# Redesigning a minibinder for the terminase small subunit

The target is a viral terminase small subunit.

Target sequence: MAKETKAVALTDEELELYANYVFSGKVEKEEDEKVIEELVTRSVTLGDATTLAKMLATQVAQQMTHQLVQVMERVQIQEIVLEKLGANGKTKKDAKVKYKKQLEEQKEKLIKLQSEMAETLEKEEE

Starting binder sequence: DLIEEIRELIEELEEAAKEHPRFRGFARQFIGDVKRFIKLLENPDDDEDEDLVEFRGSPAKTILKVLRAFISFLKSRKKNS

In silico complex, binder last:
Amino acid sequence: MAKETKAVALTDEELELYANYVFSGKVEKEEDEKVIEELVTRSVTLGDATTLAKMLATQVAQQMTHQLVQVMERVQIQEIVLEKLGANGKTKKDAKVKYKKQLEEQKEKLIKLQSEMAETLEKEEE
Amino acid sequence: DLIEEIRELIEELEEAAKEHPRFRGFARQFIGDVKRFIKLLENPDDDEDEDLVEFRGSPAKTILKVLRAFISFLKSRKKNS
């Protein structure tokens, strides 16, 4: 009977090594280069691929959560500074109005640019 | 209640990670970040900052999904692999 090419299940070590390679694009140890070369070409079941996808998604989500927490902490620190400088609810509401207006102005500039590009294309066709 | 559900999943993740030494460090880092996030959610709300409440609440739902996925991943692995 011909030997099947079905993949051997990924070990936790192989999952960890391959996930680190996927995110960094680097192989940390020279001895792992052959393991990575084999993993890149290895046939896997859908179940193995799903397991790897869960691990990769979790690592991305952790990195995003870490950055989110850092941003939220910086926002909290800025709120404390603003309070010490005398900012109040009116100041914050005025800032929201100003920011919203800036976004509308950016949107209008984008729409105008798109219209000007469309007009340019029409003139070139003629 | 989102906070309480997150706390329950953190405990479940801690228990699941005990059986998987290679992922325990990664799990602990994530739990640490989630605990810091919870502390930000427990700050007293300013009635005038409804946008900040929504800003904090939407990531909480995403964090719940990631916690469940991480727990599912660990449970799918052989113990002490």
């Amino acid at each position: 009977m011909a030997k099947e090419t079905k993949a051997v299940a990924l070990t936790d070590e192989e999952l960890e090594l391959y996930a680190n390679y996927v995110f960094s694009g680097k192989v940390e140890k020279e001895e792992d280069e052959k393991v990575i070369e084999e993993l890149v070409t290895r046939s896997v079941t859908l179940g193995d691929a799903t397991t790897l996808a869960k691990m990769l998604a979790t690592q991305v989500a952790q990195q995003m959560t870490h950055q989110l927490v850092q941003v939220m902490e910086r926002v909290q620190i800025q709120e404390i500074v603003l309070e010490k400088l005398g900012a109040n609810g009116k100041t914050k509401k005025d800032a929201k109005v100003k920011y919203k207006k800036q976004l509308e102005e950016q949107k209008e500039k984008l729409i105008k640019l798109q219209s000007e590009m469309a007009e340019t294309l029409e003139k070139e066709e003629e | 209640d989102l906070i309480e559900e997150i706390r329950e999943l953190i405990e479940e993740l801690e228990e699941a990670a005990k059986e998987h030494p290679r992922f325990r460090g990664f799990a602990r880092q994530f739990i640490g970040d989630v605990k810091r996030f919870i502390k930000l959610l427990e700050n007293p709300d300013d009635d005038e900052d409804e946008d900040l409440v929504e800003f904090r609440g939407s990531p909480a739902k995403t964090i719940l999904k990631v916690l469940r996925a991480f727990i599912s991943f660990l449970k799918s692995r052989k113990k002490n692999s």

Nothing here was measured: every structure and every effect on binding is a computed prediction.

## Along the binder's helices

Does Val66Asn give a binder at least as good as the starting design? Yes, it is predicted to surpass it. The starting design has no reliable placement on the target, whereas this variant settles with Asn66, in its third helix, against target Ala61. A polar amide may suit this spot better than a branched hydrocarbon, though that contact hardly explains the change. This variant becomes the baseline, the design to build on and beat.

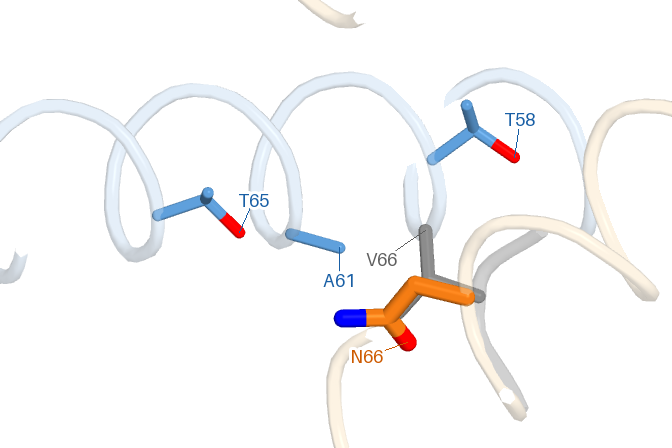
Val66Asn with target Thr58, Ala61 and Thr65, showing the old side chain in gray, the new one in orange and target residues in blue. Only one of the repeated predictions is pictured each time, with dashes for its possible hydrogen bonds; the text follows the consensus of the predictions, so the two can differ.

Does Ile63Val+Phe73His reduce binding? Yes, predicted binding drops. In the baseline's third helix, Ile63 rests on target Thr65, while Phe73 covers target Leu15, Thr51, Lys54 and Met55. With both replaced, the binder no longer docks convincingly. Losing hydrophobic surface is a plausible cause, but either replacement could be responsible.

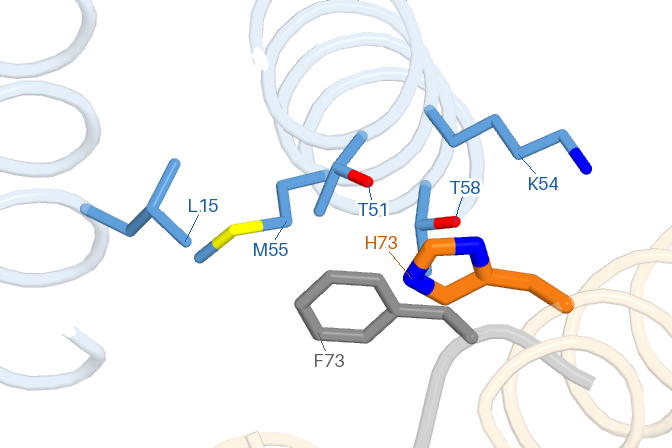
Phe73His with target Leu15, Thr51, Lys54, Met55 and Thr58.

Does Phe37Tyr+Phe73Leu hurt or help binding? It helps in the prediction, and both replacements carry forward. Tyr37, in the binder's second helix, keeps target Met72 but lets go of Val69. Binder Leu73 holds target Lys54 and Met55 but loses Leu15 and Thr51. Elsewhere, binder Arg77 gains a salt bridge to target Asp48, which may offset the reduced packing.

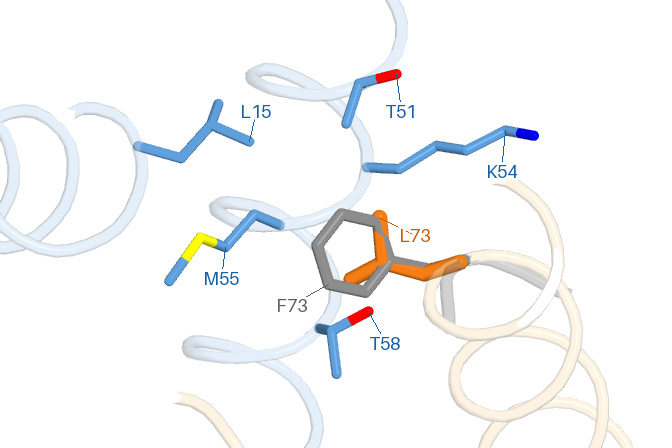
Phe73Leu with target Leu15, Thr51, Lys54, Met55 and Thr58.

Does Ser72Asp hurt binding? No, it is predicted to help, and it joins the baseline. The serine in the third helix only grazes target Lys54, and the aspartate has no lasting partner. The benefit may be indirect: binder His20 gains a hydrogen bond to target Asp12, while binder Phe23 and Phe26 meet target Glu16 and Met55, respectively.

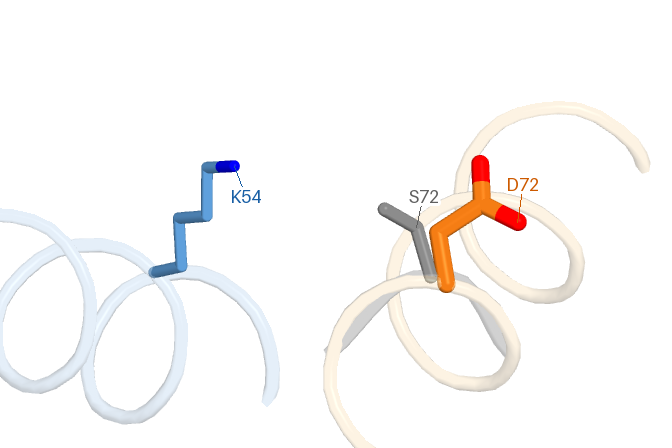
Ser72Asp with target Lys54.

What does Leu40Gln do to affinity? It lowers predicted affinity sharply. Leu40, in the binder's second helix, lies across target Met72 and Glu73, but glutamine keeps only Met72. Binder Phe23 and Phe26 also lose packing. A polar amide is probably a poor substitute for leucine beside the greasy methionine.

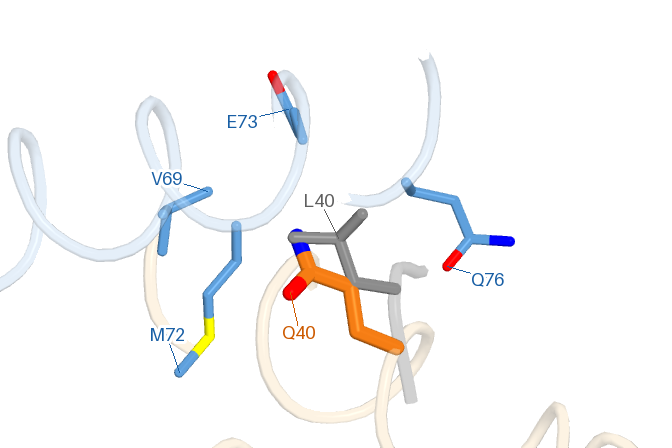
Leu40Gln with target Val69, Met72, Glu73 and Gln76.

Would Leu40Tyr+Glu48Leu help or hurt the interaction? It would hurt badly, according to the model. Binder Tyr40 keeps leucine's partners and adds a hydrogen bond to the backbone of target Met72. In a binder loop, Leu48 loses glutamate's faint touch on target Gln76, and farther away binder Phe23 leaves target Glu16. These contacts do not readily explain so large a drop.

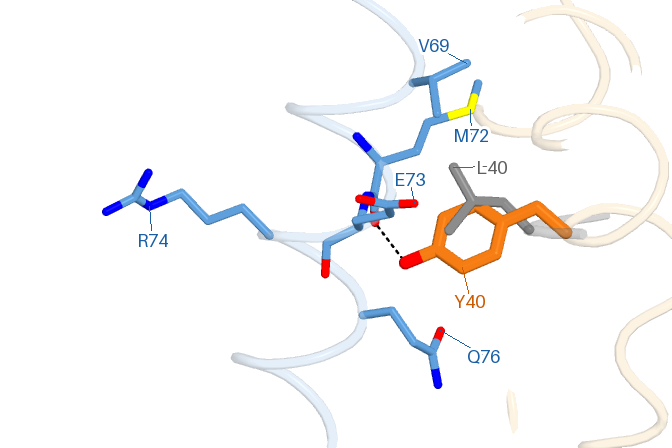
Leu40Tyr with target Val69, Met72, Glu73, Arg74 and Gln76.

## Around target Asp12 and Met55

Is Arg77Ala at least as good as the baseline? No, its predicted binding falls short. Arg77, in the binder's tail, forms salt bridges with target Asp12 and Asp48 and a hydrogen bond to the backbone of target Leu10. Alanine makes none of these, suggesting that this acidic patch rewards a long, positively charged side chain.

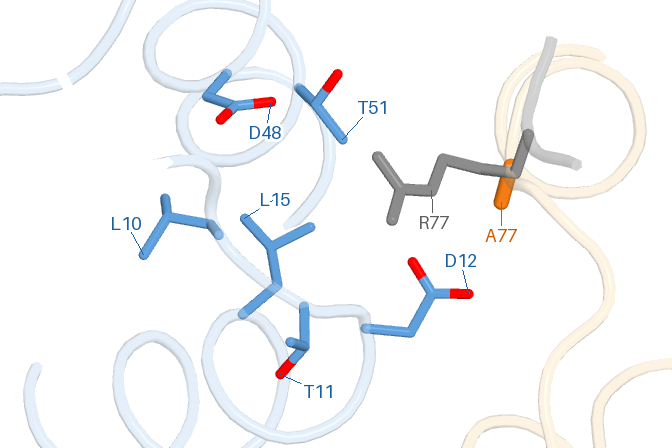
Arg77Ala with target Leu10, Thr11, Asp12, Leu15, Asp48 and Thr51.

Does Leu73Trp reduce binding? No, it increases modelled binding and becomes part of the baseline. By this stage, binder Leu73 sits against target Thr51, Lys54 and Met55. Tryptophan preserves that packing and adds a hydrogen bond to the Thr51 backbone, so its combination of a broad ring and a hydrogen bond donor seems to suit the site. At target Asp12, a hydrogen bond from binder Ser81 appears as the one from binder His20 disappears.

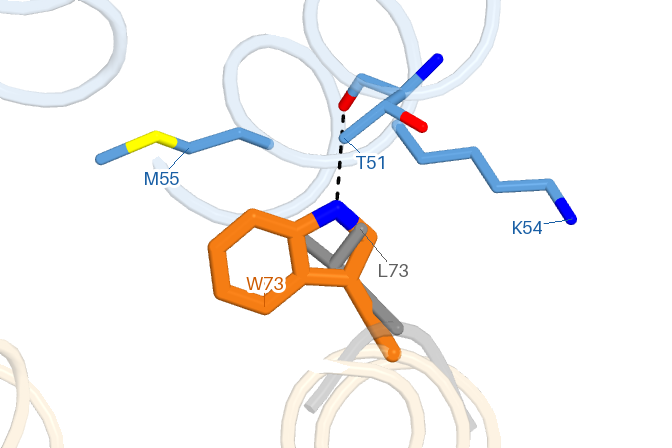
Leu73Trp with target Thr51, Lys54 and Met55.

Does Phe23Tyr hurt or help? Neither: predicted binding is about the same, so the baseline keeps phenylalanine. From the loop before the binder's second helix, either ring lies against target Asp12 and Met55. Tyrosine adds a hydrogen bond to Asp12, which may only repay the cost of taking those polar groups out of water.

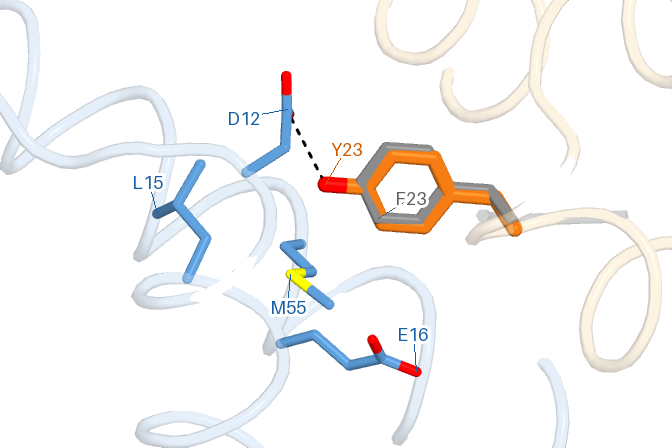
Phe23Tyr with target Asp12, Leu15, Glu16 and Met55.

## The flanks and the patch at target Gln62

Does Leu52Gln+Lys78Phe hurt binding? Yes, the predicted loss is large. Gln52, in the binder's third helix, retains leucine's packing against target Glu79 and adds a hydrogen bond to it. In the tail, Phe78 leans on target Asp12, which lysine only brushes. However, binder Arg22 loses its salt bridge to target Glu16, and binder Ser81 its hydrogen bond to target Asp12. Those losses may outweigh the local gains.

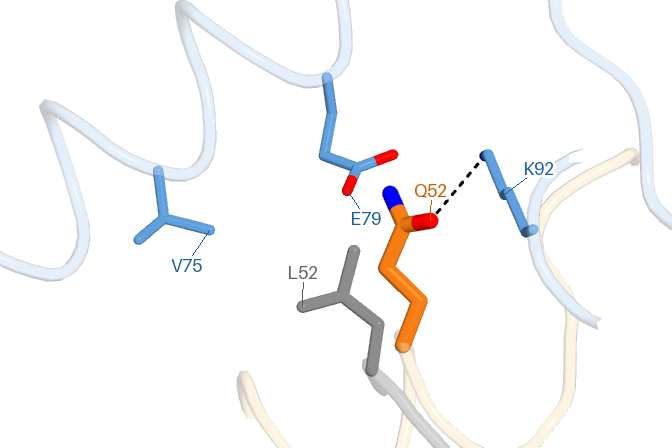
Leu52Gln with target Val75, Glu79 and Lys92.

What happens to affinity with Phe23Val+Phe26His? Computed affinity falls steeply. Binder Phe23 contacts target Asp12 and Met55, while Phe26, in the second helix, spans target Thr58, Gln59 and Gln62. Their smaller replacements only skim the surface, and binder Asp33 loses its hydrogen bond to target Gln62. Loosening two nearby contact points together is the likely problem.

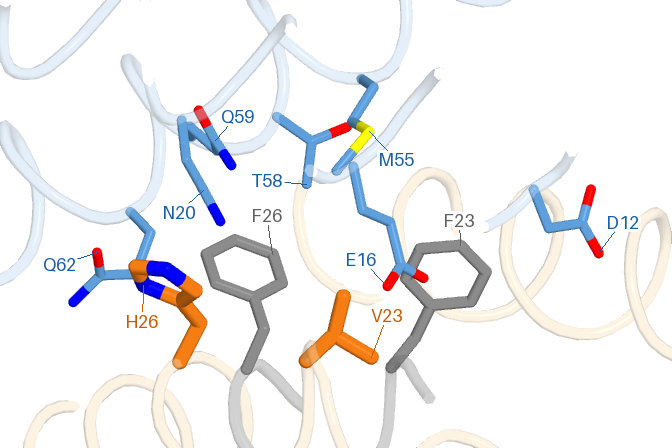
Phe23Val+Phe26His with target Asp12, Glu16, Asn20, Met55, Thr58, Gln59 and Gln62.

Would Phe23Ile+Glu48Leu help or hurt the interaction? It is expected to hurt greatly. Binder Leu48 now reaches target Glu79, but Ile23 loses the ring's hold on target Asp12 and Met55. Neighboring binder Arg22 sheds packing and switches its salt bridge from target Glu16 to Glu13. A branched side chain may support this loop poorly, although Glu48Leu could share the blame.

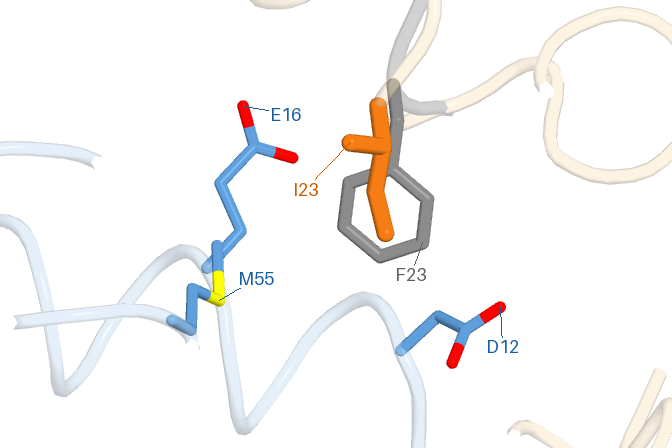
Phe23Ile with target Asp12, Glu16 and Met55.

Does Phe26Gln+Asp47Asn clear the bar set by the baseline? Yes, it is predicted to exceed it, and both replacements stay. Binder Gln26 trades phenylalanine's broad packing for a focused contact with target Gln62, including a hydrogen bond. Binder Asp33 gives up its own bond to Gln62, and binder Phe30 shifts from target Thr58 to Thr65. Loop position 47 has no stable target contact before or after. Gln26 is the more visible explanation, but removing a negative charge could also contribute.

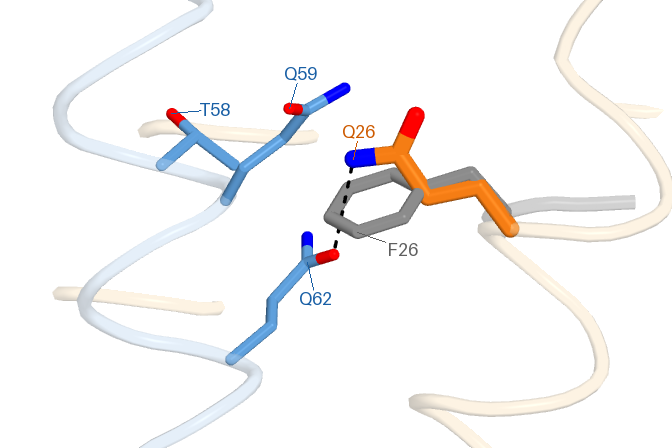
Phe26Gln with target Thr58, Gln59 and Gln62.

## The binder's tail, loops and helical face

Does Phe23Tyr+Arg77Met reduce binding? Yes, by a wide margin in the prediction. Binder Met77 cannot reproduce arginine's salt bridge to target Asp12 and finds no steady partner. Binder Tyr23 also leaves Asp12, barely reaching target Met55. Since Phe23Tyr alone is neutral on an earlier baseline, the missing charge is the stronger suspect.

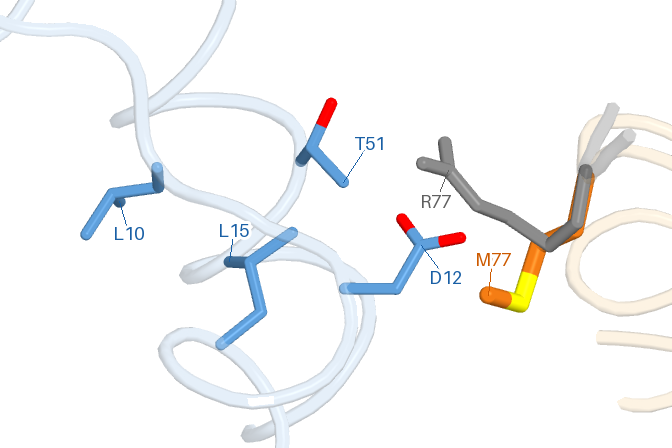
Arg77Met with target Leu10, Asp12, Leu15 and Thr51.

Is Leu40Gln+Asn80Arg a help or a hindrance? It hinders predicted binding. Binder Leu40 now touches target Met72, Glu73 and Gln76, and glutamine again retains only Met72. Binder Pro59 loses its own contact with that methionine, while tail position 80 has no regular partner in either form. The result fits the earlier preference for leucine at position 40.

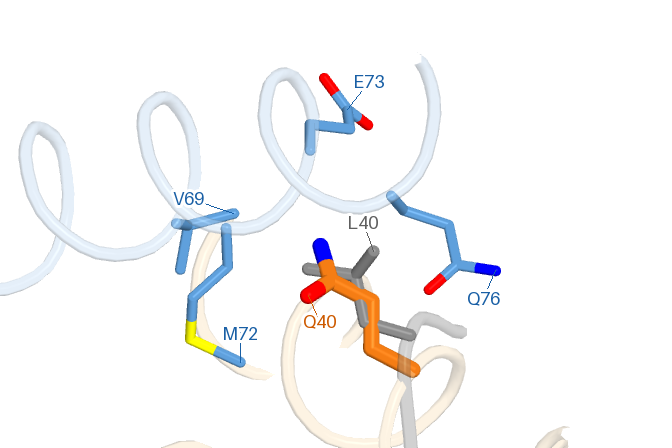
Leu40Gln with target Val69, Met72, Glu73 and Gln76.

Does Arg77Tyr hurt binding? Yes, modelled binding is far weaker. The tyrosine looks well connected, hydrogen bonding to target Asp12 and nestling against Asp12, Leu15 and Thr51. Yet the salt bridge is gone, and binder Arg22, Phe23 and Ile63 each lose packing. Neutral contacts apparently cannot stand in for the charge pair.

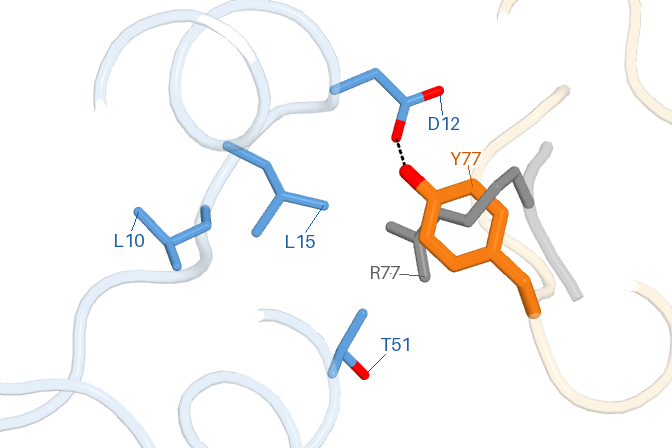
Arg77Tyr with target Leu10, Asp12, Leu15 and Thr51.

What does Phe23Tyr+Leu52Met do to affinity? It lowers the predicted affinity. Binder Tyr23 exchanges packing against target Asp12 for a hydrogen bond, and binder Met52 touches target Glu79 just as leucine does. The contacts offer no clear cause, though methionine's greater flexibility could carry a cost.

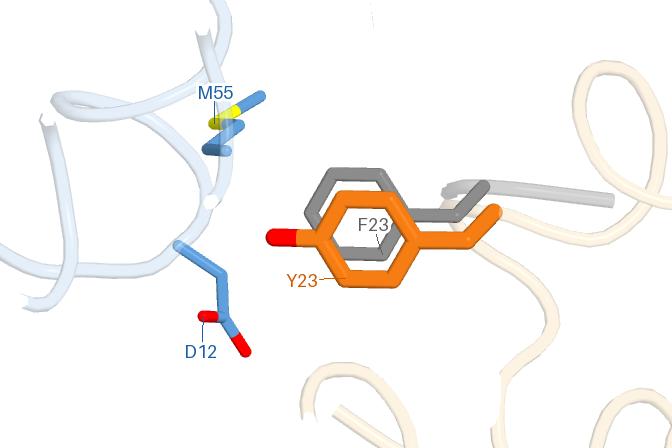
Phe23Tyr with target Asp12 and Met55.

Would Arg77Met+Asn80Arg help or hurt the interaction? It would hurt severely, by the model's estimate. Binder Met77 rests on target Asp12 and Leu15, while the previously idle position 80 takes over the salt bridge to Asp12. Binder Arg22 also gains one to target Glu13. Neither rescues the variant, which suggests that the placement of the positive charge matters.

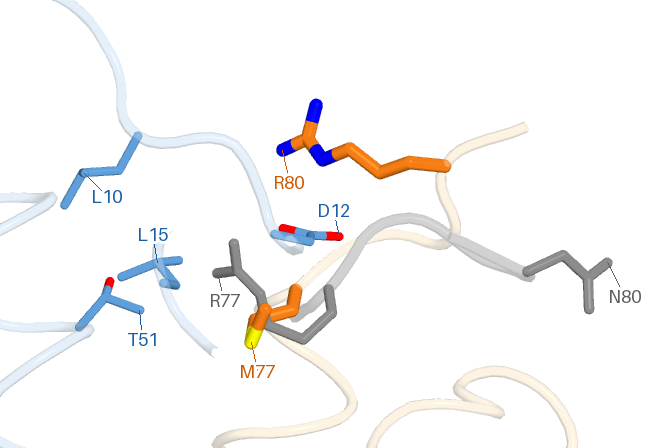
Arg77Met+Asn80Arg with target Leu10, Asp12, Leu15 and Thr51.

Does Ala69Ile at least match the baseline? No, it is predicted to fall short. Ala69, in the binder's third helix, makes no persistent contact, whereas isoleucine reaches target Thr58 and Ala61. Binder Gln26 and Asn66 gain hydrogen bonds, but binder Arg22, Phe23 and Ile63 lose packing. Extra bulk in the middle may nudge other parts of the interface out of place.

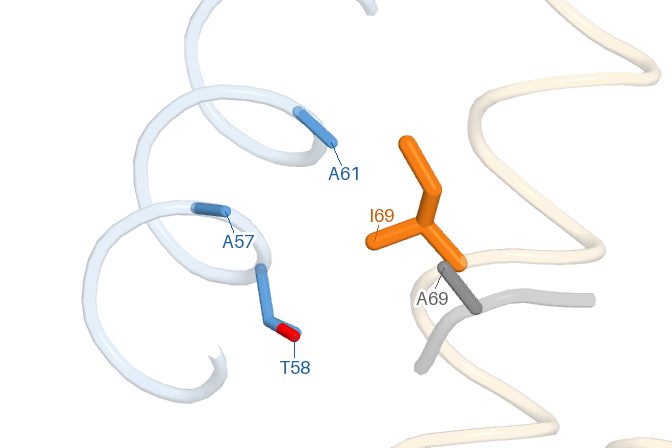
Ala69Ile with target Ala57, Thr58 and Ala61.

## The whole interface

The best design is the baseline established by Phe26Gln+Asp47Asn. Relative to the start, it carries Phe26Gln+Phe37Tyr+Asp47Asn+Val66Asn+Ser72Asp+Phe73Trp. Its predicted binding is far better, and its interface is modelled with confidence.

Final binder sequence: DLIEEIRELIEELEEAAKEHPRFRGQARQFIGDVKRYIKLLENPDDNEDEDLVEFRGSPAKTILKNLRAFIDWLKSRKKNS

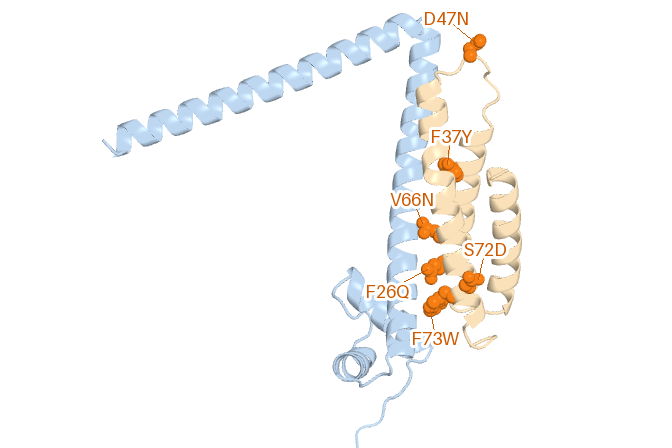
The final complex, with the target in pale blue, the binder in pale orange and side chains that differ from the start as orange spheres.

The predictions favor a binder that brings positive charge to the target's acidic patch: Arg77 facing target Asp12, and Arg22 facing target Glu16. Beside them, an aromatic ring appears to suit binder position 23. Tryptophan is the best residue tried at position 73, where it covers target Thr51, Lys54 and Met55 and bonds to the backbone.

In the middle, they favor binder Asn66 against target Ala61, a small residue at position 69, and Asp72 despite its lack of a direct partner. Farther along, hydrophobic binder Leu40 is favored against target Met72. Binder Gln26 at target Gln62 and binder Tyr37 at target Met72 also belong to the best design, though neither is tested alone.

The predictions argue against neutralizing binder position 77, moving its charge along the tail, putting glutamine at 40 or crowding 69 with isoleucine. Less directly, they discourage valine or isoleucine at 23. An added hydrogen bond is no guarantee of better predicted binding to this target, especially when it comes at the expense of an existing salt bridge or packing elsewhere.